# Side-chain requirements of a minibinder against a Streptomyces Clp R domain-containing protein

A protein surface that mixes nonpolar and charged groups poses a double problem: a binder must cover the exposed hydrocarbon while leaving polar groups either solvated or paired. The largely helical site considered here, on a Clp R domain-containing protein from Streptomyces, is such a surface. The binder has 70 residues and presents two helices and their connecting loop.

Target sequence: MPELMSEDAVRDLAQAPAEARSLHRNEVFPVHVLLCVAHHESDASSLLKAAGVEYAALHAAQAAGQPASKPTNKRELPWSSSMEHILQLSQSYTKKHFTSSHLLALILDNDKDSVTLLRECGLNVPEFRATLSQRLGDA

Starting binder sequence: SEEIRRLRAQLAESIRLLGAAISDLAARREERGDEPGGPLSPEDWESFDATVRPIYEHTARVEAEIRRSQ

The two are predicted to dock like this:
Amino acid sequence: MPELMSEDAVRDLAQAPAEARSLHRNEVFPVHVLLCVAHHESDASSLLKAAGVEYAALHAAQAAGQPASKPTNKRELPWSSSMEHILQLSQSYTKKHFTSSHLLALILDNDKDSVTLLRECGLNVPEFRATLSQRLGDA
Amino acid sequence: SEEIRRLRAQLAESIRLLGAAISDLAARREERGDEPGGPLSPEDWESFDATVRPIYEHTARVEAEIRRSQ
């Protein structure tokens, strides 16, 4: 049986719709999950902070770069196709509990918008990704 | 082939159901006023696990069948 998500990964995914709404979007994209990963205390957020990346800077940069979508009164925003792809990958990623660090790795590997945002905030993405792989103990 | 298309459609539906389960959890927490990023209640964990576990099992079976067809 596949491993279930750990609490930190589920919390990041469950908070992403509110993040998308705060940025006036009408779908949930991987970049909104990235913001949640950076926002909540975890090994993933600690690694980002050590590399100089914090939630407030990511949120401000994303807000500045994205036009508002039309207002919506939907309580449940649809997941974007890019986010569905990440959810698909999460189901077979590892035999261990799937954590926010694994979620972050999938985002870095599969979402160019998130990589662009992190680069804009000063992150050396290839170097950080290598650090993340070492912490996950997977190769 | 028509079988591979059917299996991929099953996979897409399974993923949509996972997304819906996460969205339902998010909506319940928001309606209750739970603190963003706060811990999940045991009830939310149990409900989420019961919903998602069969989805994971179905996805694993469909993916295995697709690999065998390739």

All structures and changes in binding described here are computed predictions, not measurements. Each step ranks a variant against the baseline, the best design up to that point. Target residues are labelled as such, and all others belong to the binder.

## 1. Phe48 to Ser

Phe48 to Ser yields a binder predicted to grip the target far less firmly than the starting design. Phe48, in helix 2, rests against target Val10, whereas the serine variant cannot be placed reliably on the target. A small hydroxyl group probably cannot replace the nonpolar cover of the ring, and Phe48 stays.

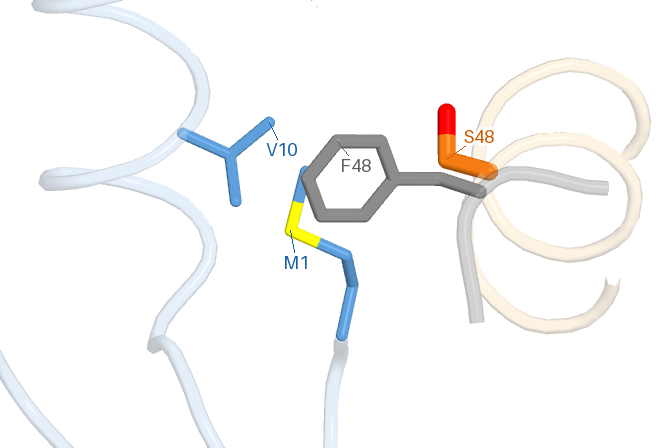
Phe48 to Ser near target Met1 and Val10, with the old side chain gray, the new one orange and target residues blue. Only one of the repeated predictions is pictured each time, with dashes for its possible hydrogen bonds; the description keeps to bonds found in a majority of the models.

## 2. Ile15 to Leu and Ala20 to Glu

With Ile15 to Leu and Ala20 to Glu in helix 1, the binder is predicted to underperform the baseline. Ile15 meets target Glu84 and Gln88, while leucine shifts to target Leu87 and Gln88. Neither residue at position 20 has a stable partner. The effects cannot be separated here, and both mutations are dropped.

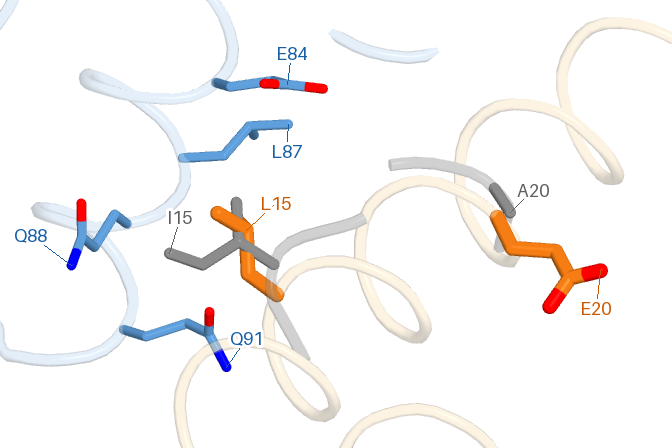
Ile15 to Leu and Ala20 to Glu, with target Glu84, Leu87, Gln88 and Gln91.

## 3. Leu25 to Glu

Leu25 to Glu gives a binder expected to be much looser than the baseline. Both side chains reach from helix 1 to target Ala14, so the contacts alone do not explain the loss. A likely cause is the cost of stripping water from a carboxylate beside a methyl group. Leucine is retained.

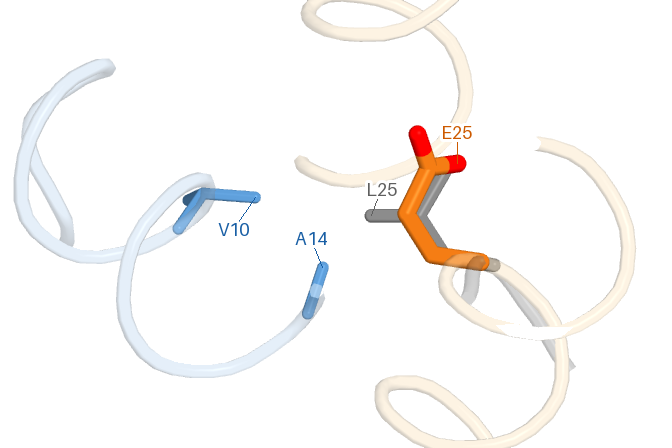
Leu25 to Glu, with target Val10 and Ala14.

## 4. Ile22 to Val and Ser23 to Asp

The binder bearing Ile22 to Val and Ser23 to Asp falls far below the baseline in prediction and is rejected. In helix 1, Ile22 lies against target Leu13, Trp79 and Leu87, while Ser23 touches target Glu76 and hydrogen-bonds to target Trp79. The variant has no dependable bound arrangement. Lost nonpolar bulk, repulsion between carboxylates, or both could be responsible.

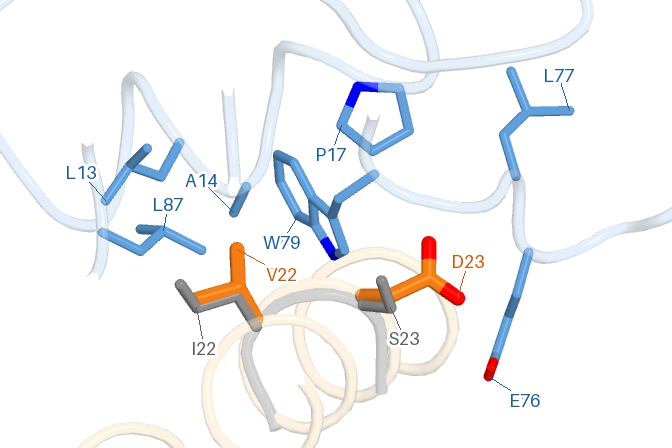
Ile22 to Val and Ser23 to Asp, laid onto the earlier design's pose, with target Leu13, Glu76, Trp79 and Leu87.

## 5. Thr59 to Tyr

Thr59 to Tyr can be regarded as a predicted upgrade to binding. In helix 2, threonine contacts and hydrogen-bonds to target Gln91. Tyrosine spans target Gln88 and Gln91 and bonds to the former, so its longer reach may help. Elsewhere, Asp24 gains a salt bridge to target Arg75, while Leu40 loses contact with target Arg11. This variant becomes the baseline.

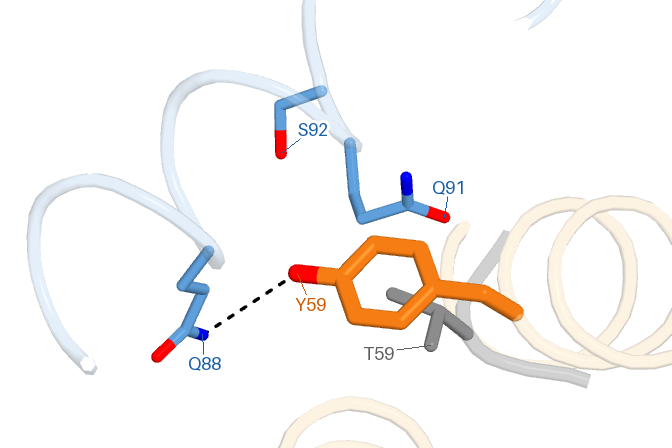
Thr59 to Tyr, with target Gln88, Gln91 and Ser92.

## 6. Arg16 to Gly

Arg16 to Gly yields a binder expected to hold the target less firmly, and is not kept. Arginine only grazes target Glu84, and glycine has no lasting contact. Ile15 also loses target Leu87, although Ser14 gains a hydrogen bond to target Gln91. Glycine may destabilize helix 1 here, or remove a useful attraction to the nearby acid.

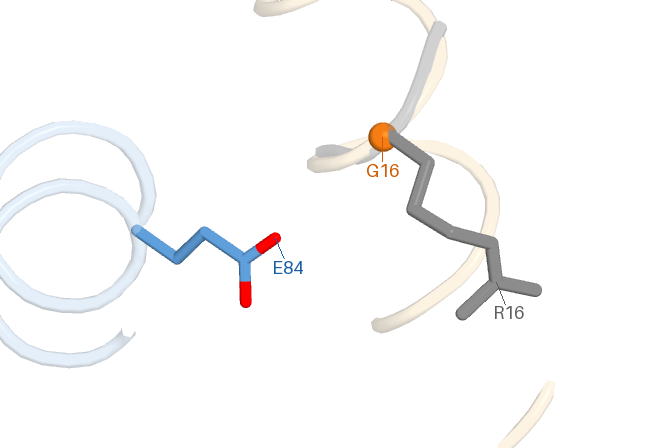
Arg16 to Gly, with target Glu84.

## 7. Glu35 to Ala

With Glu35 to Ala in place, the binder is predicted to match the baseline. Neither side chain at this loop position engages the target consistently, which plausibly explains the tolerance. The baseline is unchanged.

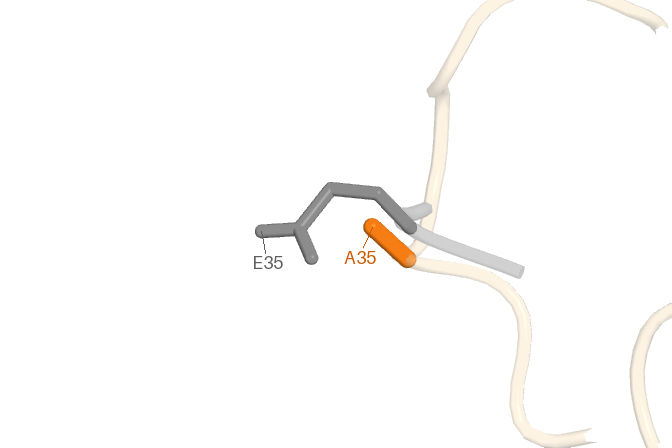
Glu35 to Ala, with no target residue close enough to be drawn.

## 8. Ile22 to Val

Ile22 to Val alone gives much looser predicted binding. Isoleucine sits against target Leu13 and Trp79, and with valine the complex is no longer modelled with confidence. Removing a single methylene group apparently leaves this hydrophobic patch underfilled, which could by itself account for step 4. Ile22 stays.

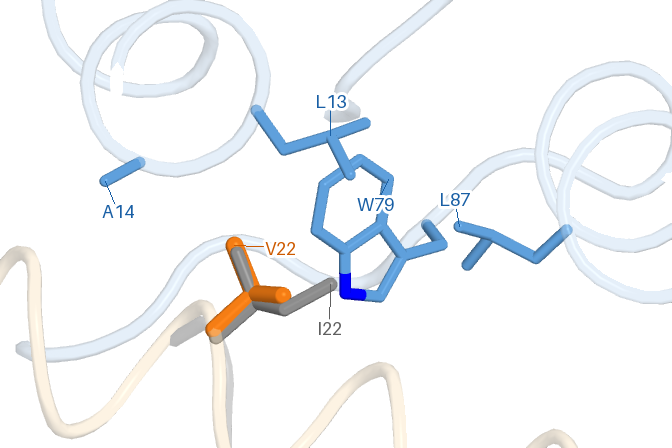
Ile22 to Val, with target Leu13, Ala14, Trp79 and Leu87.

## 9. Asp24 to Glu and Glu31 to Arg

The binder bearing Asp24 to Glu and Glu31 to Arg is predicted to perform like the baseline, which stands. Both original helix 1 residues form salt bridges with target Arg75. Afterwards, Glu24 merely brushes target Glu76 and Arg31 has no stable partner. The bridges seem to contribute little net benefit, perhaps because water competes for these charges.

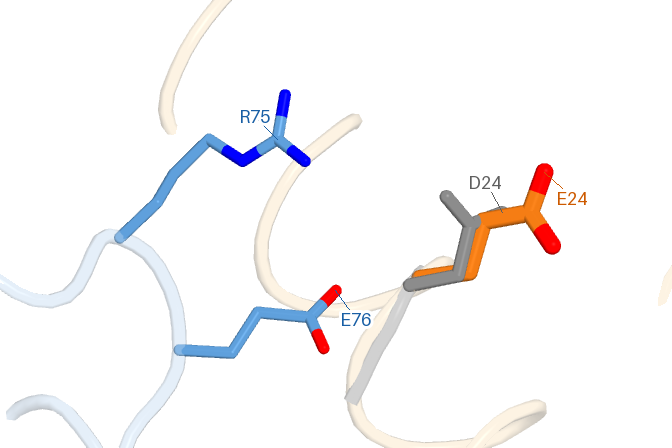
Asp24 to Glu, with target Arg75 and Glu76.

## 10. Ile15 to Leu

Ile15 to Leu on its own amounts to a predicted downgrade and is discarded. Isoleucine contacts target Glu84, Leu87, Gln88 and Gln91, of which leucine keeps only Leu87 and Gln88. A new hydrogen bond from Ser14 to target Gln91 does not compensate. Since the side chains are isomers, leucine's shape probably fits less well against this target helix.

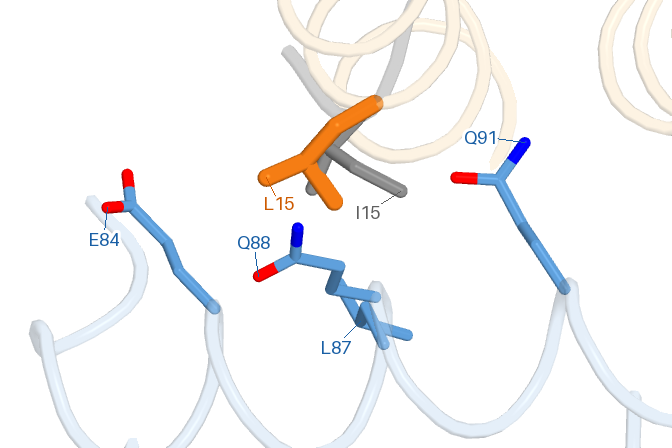
Ile15 to Leu, with target Glu84, Leu87, Gln88 and Gln91.

## 11. Arg29 to Lys and Glu31 to Ser

Arg29 to Lys with Glu31 to Ser yields a weaker predicted grip, and neither is retained. In helix 1, position 29 loses a marginal contact with target Gln15 and position 31 its salt bridge to target Arg75. Asp24 and Ala27 also disengage from that arginine. Similar losses are tolerated in step 9, so the broken bridges alone are an insufficient explanation.

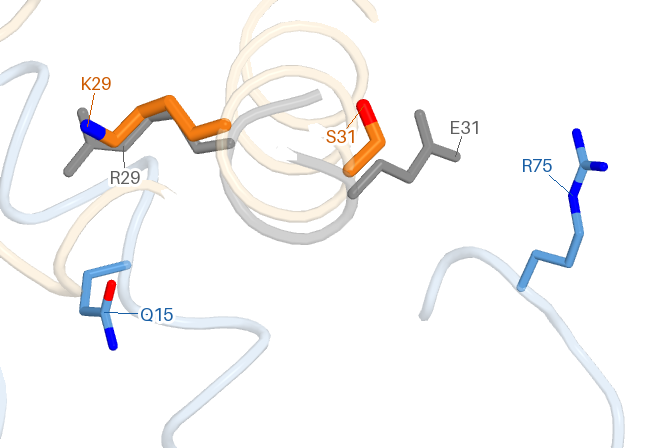
Arg29 to Lys and Glu31 to Ser, with target Gln15 and Arg75.

## 12. Ser23 to Asp and Tyr59 to Thr

With Ser23 to Asp and Tyr59 to Thr in place, the binder is predicted to underperform the baseline by a wide margin. Ser23 and Tyr59 hydrogen-bond to target Trp79 and Gln88 respectively, but the variant finds no convincing orientation. Because the starting design accommodates Thr59, suspicion falls on aspartate beside target Glu76, although that mutation is not isolated. Both are dropped.

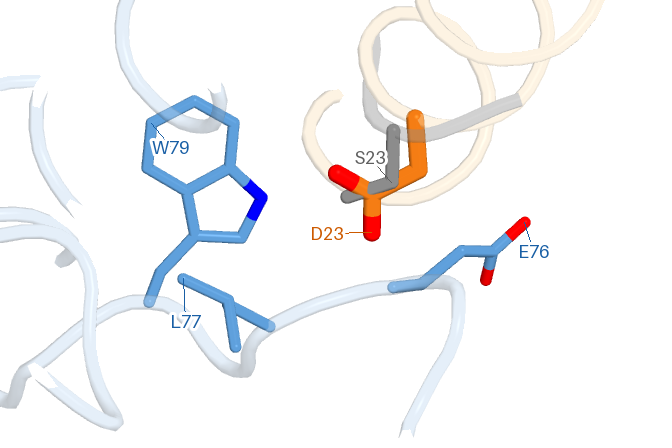
Ser23 to Asp, with target Glu76, Leu77 and Trp79.

## 13. Gly19 to Arg and Gly37 to Tyr

Gly19 to Arg with Gly37 to Tyr gives a binder expected to be looser than the baseline. In the loop, Tyr37 replaces glancing contacts with packing against target Gln15, Cys36, His39 and His40, and with hydrogen bonds to target Arg11 and Glu19. In helix 1, Arg19 lies against target Trp79 and pairs with target Glu84, but the hydrogen bonds to that tryptophan from the Gly19 backbone and Ser23 disappear. Arginine's bulk may disturb a close approach. Despite the added contacts, the pair is rejected.

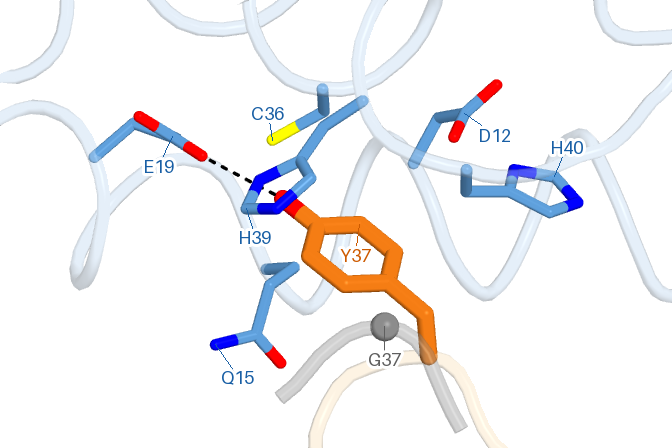
Gly37 to Tyr, with target Gln15, Glu19, Cys36, His39 and His40.

## 14. Ile15 to Gly

The binder bearing Ile15 to Gly is predicted to outperform the baseline, and replaces it. Glycine only skims target Glu84, Leu87, Gln88 and Gln91, against which isoleucine packs. However, Ser14 now hydrogen-bonds to target Gln91 through both backbone and side chain, and Arg16 settles against target Glu84. Removing the side chain may let the helices approach in a way that neither isoleucine nor leucine permits, outweighing contacts lost at positions 24 to 26.

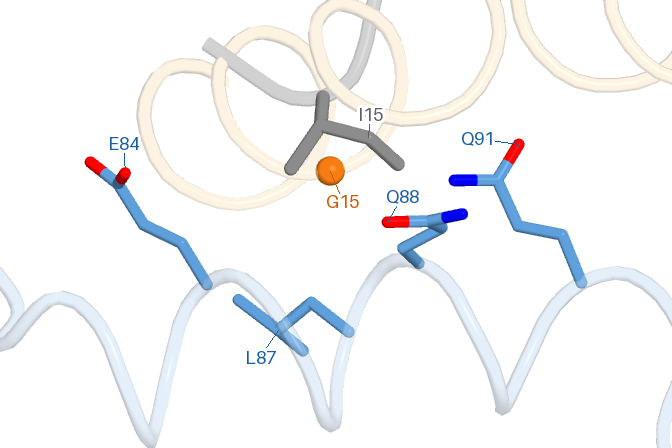
Ile15 to Gly, with target Glu84, Leu87, Gln88 and Gln91.

## 15. Ala20 to Gly

Ala20 to Gly is best read as neutral for predicted binding. Either residue in helix 1 makes only slight contact with target Trp79, suggesting that the methyl group matters little. Ser23 loses its packing against target Glu76 without evident cost. The baseline keeps alanine.

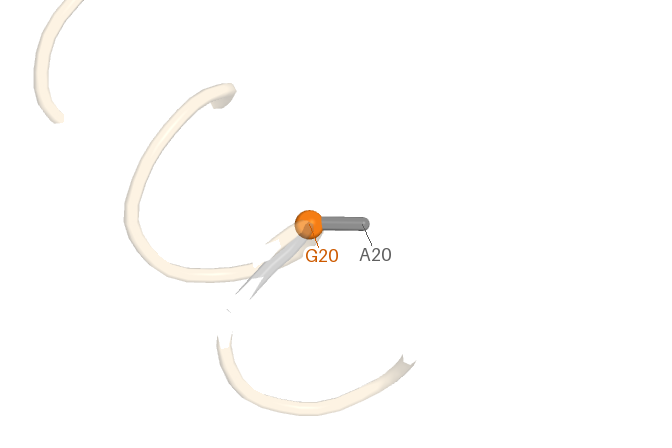
Ala20 to Gly, with no target residue near enough to be drawn.

## 16. Asp24 to Gln and Pro36 to Gly

Asp24 to Gln with Pro36 to Gly yields a binder predicted to grip about as firmly as the baseline. Glutamine removes a negative charge near target Glu76 but finds no partner, and loop position 36 remains peripheral. The Glu35 backbone gains a hydrogen bond to target Gln15 as Tyr59 loses one to target Ser92. These effects may be small or may cancel, and neither mutation is adopted.

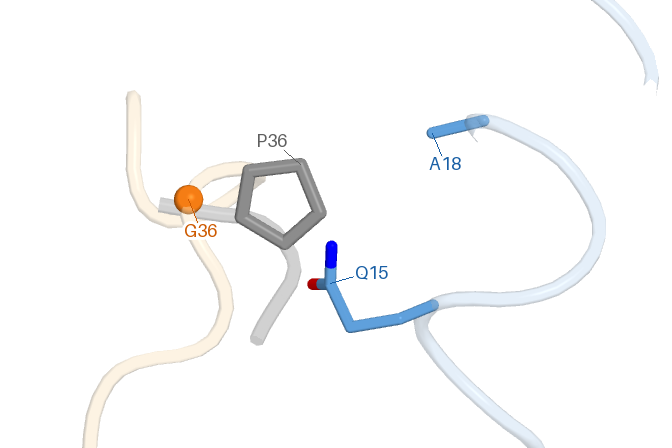
Pro36 to Gly, with target Gln15 and Ala18.

## 17. Gly37 to Tyr and Tyr59 to Thr

With Gly37 to Tyr and Tyr59 to Thr in place, the binder is predicted to outperform the baseline, and both are carried forward. Where glycine hardly engages, Tyr37 covers target Gln15, Cys36, His39 and His40, and the backbones of Tyr37 and Gly38 hydrogen-bond to target Arg11. Thr59 gives up target Gln88 and Ser92 but restores the hydrogen bond to target Gln91. A better-anchored loop is a plausible cause, which would implicate Arg19 in step 13, but Tyr37 is not tested alone.

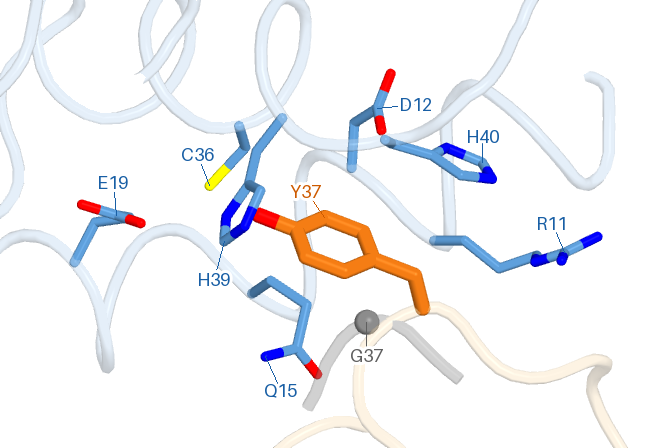
Gly37 to Tyr, with target Arg11, Gln15, Cys36, His39 and His40.

## 18. Gly19 to Ser and Ile22 to Met

Gly19 to Ser with Ile22 to Met leaves predicted binding on par with the baseline, which is retained. Ser19 touches target Trp79, although the hydrogen bonds to it from positions 19 and 23 are lost. Ser23 bonds instead to target Glu76 and the backbone of target Leu77, possibly compensating. Met22 keeps target Leu13 and Trp79 and exchanges target Leu87 for Ala14, apparently supplying the bulk that valine lacks.

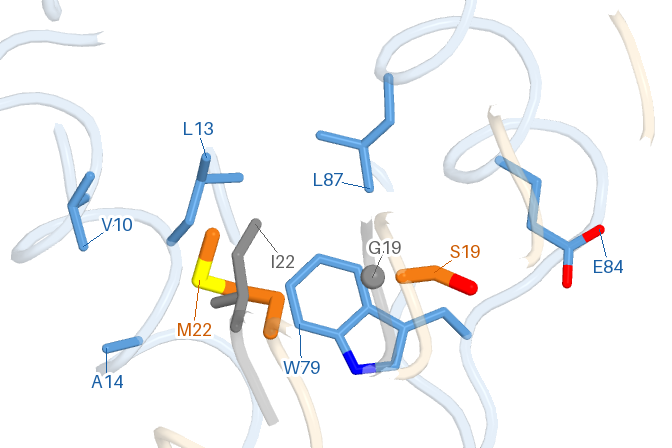
Gly19 to Ser and Ile22 to Met, with target Leu13, Ala14, Trp79 and Leu87.

## 19. Leu18 to Phe

The binder bearing Leu18 to Phe is expected to perform like the baseline. From helix 1, the ring preserves leucine's contacts with target Leu87 and Gln91 and also reaches target Met5. Helix 2 meanwhile gains contacts with target Met1 and loses some with target Pro2 and Leu4. The exchange appears even, and leucine stays.

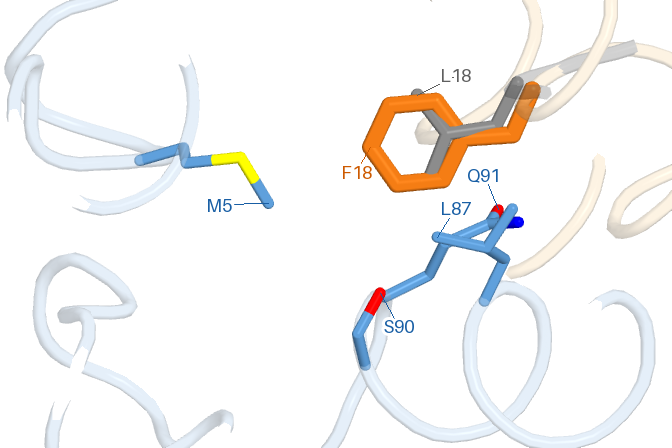
Leu18 to Phe, with target Met5, Leu87, Ser90 and Gln91.

## The preferred design and the requirements of the site

The best design is that of step 17, whose interface is modelled with confidence and whose predicted binding is far better than at the start. It carries Ile15 to Gly and Gly37 to Tyr, position 59 having returned to threonine.

Final binder sequence: SEEIRRLRAQLAESGRLLGAAISDLAARREERGDEPYGPLSPEDWESFDATVRPIYEHTARVEAEIRRSQ

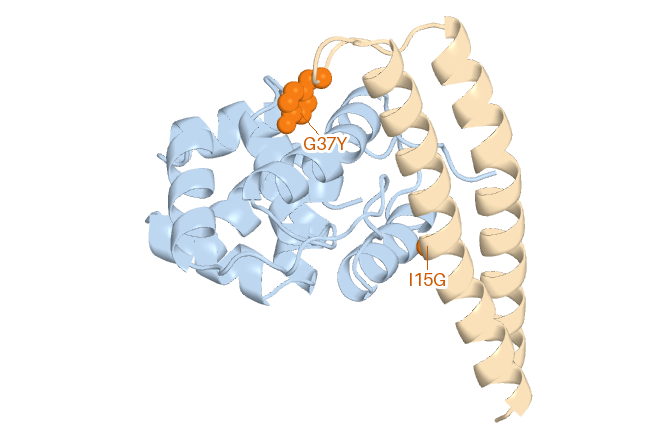
The final complex, with the target pale blue, the binder pale orange and side chains that differ from the start as orange spheres.

The predictions favor substantial nonpolar side chains over the target's hydrophobic groups: isoleucine at position 22 against target Leu13 and Trp79, phenylalanine at 48 against target Val10, and leucine at 25 near target Ala14. Methionine is tolerated at 22 alongside Ser19, and position 18 accepts leucine or phenylalanine.

Where helix 1 passes close to the target, they favor small residues, with glycine at 15, glycine or serine at 19, and serine at 23. Tyrosine at loop position 37 is favored in combination with Thr59, although tyrosine at 59 improves on the starting design. Positions 24 and 35 appear permissive.

The predictions disfavor Val22, Ser48, Glu25, Leu15 and Gly16 individually, and Asp23, Arg19 and the Lys29 and Ser31 pair on the weaker evidence of double mutations. Overall, they favor a side chain sized to its local space over one that simply adds contacts.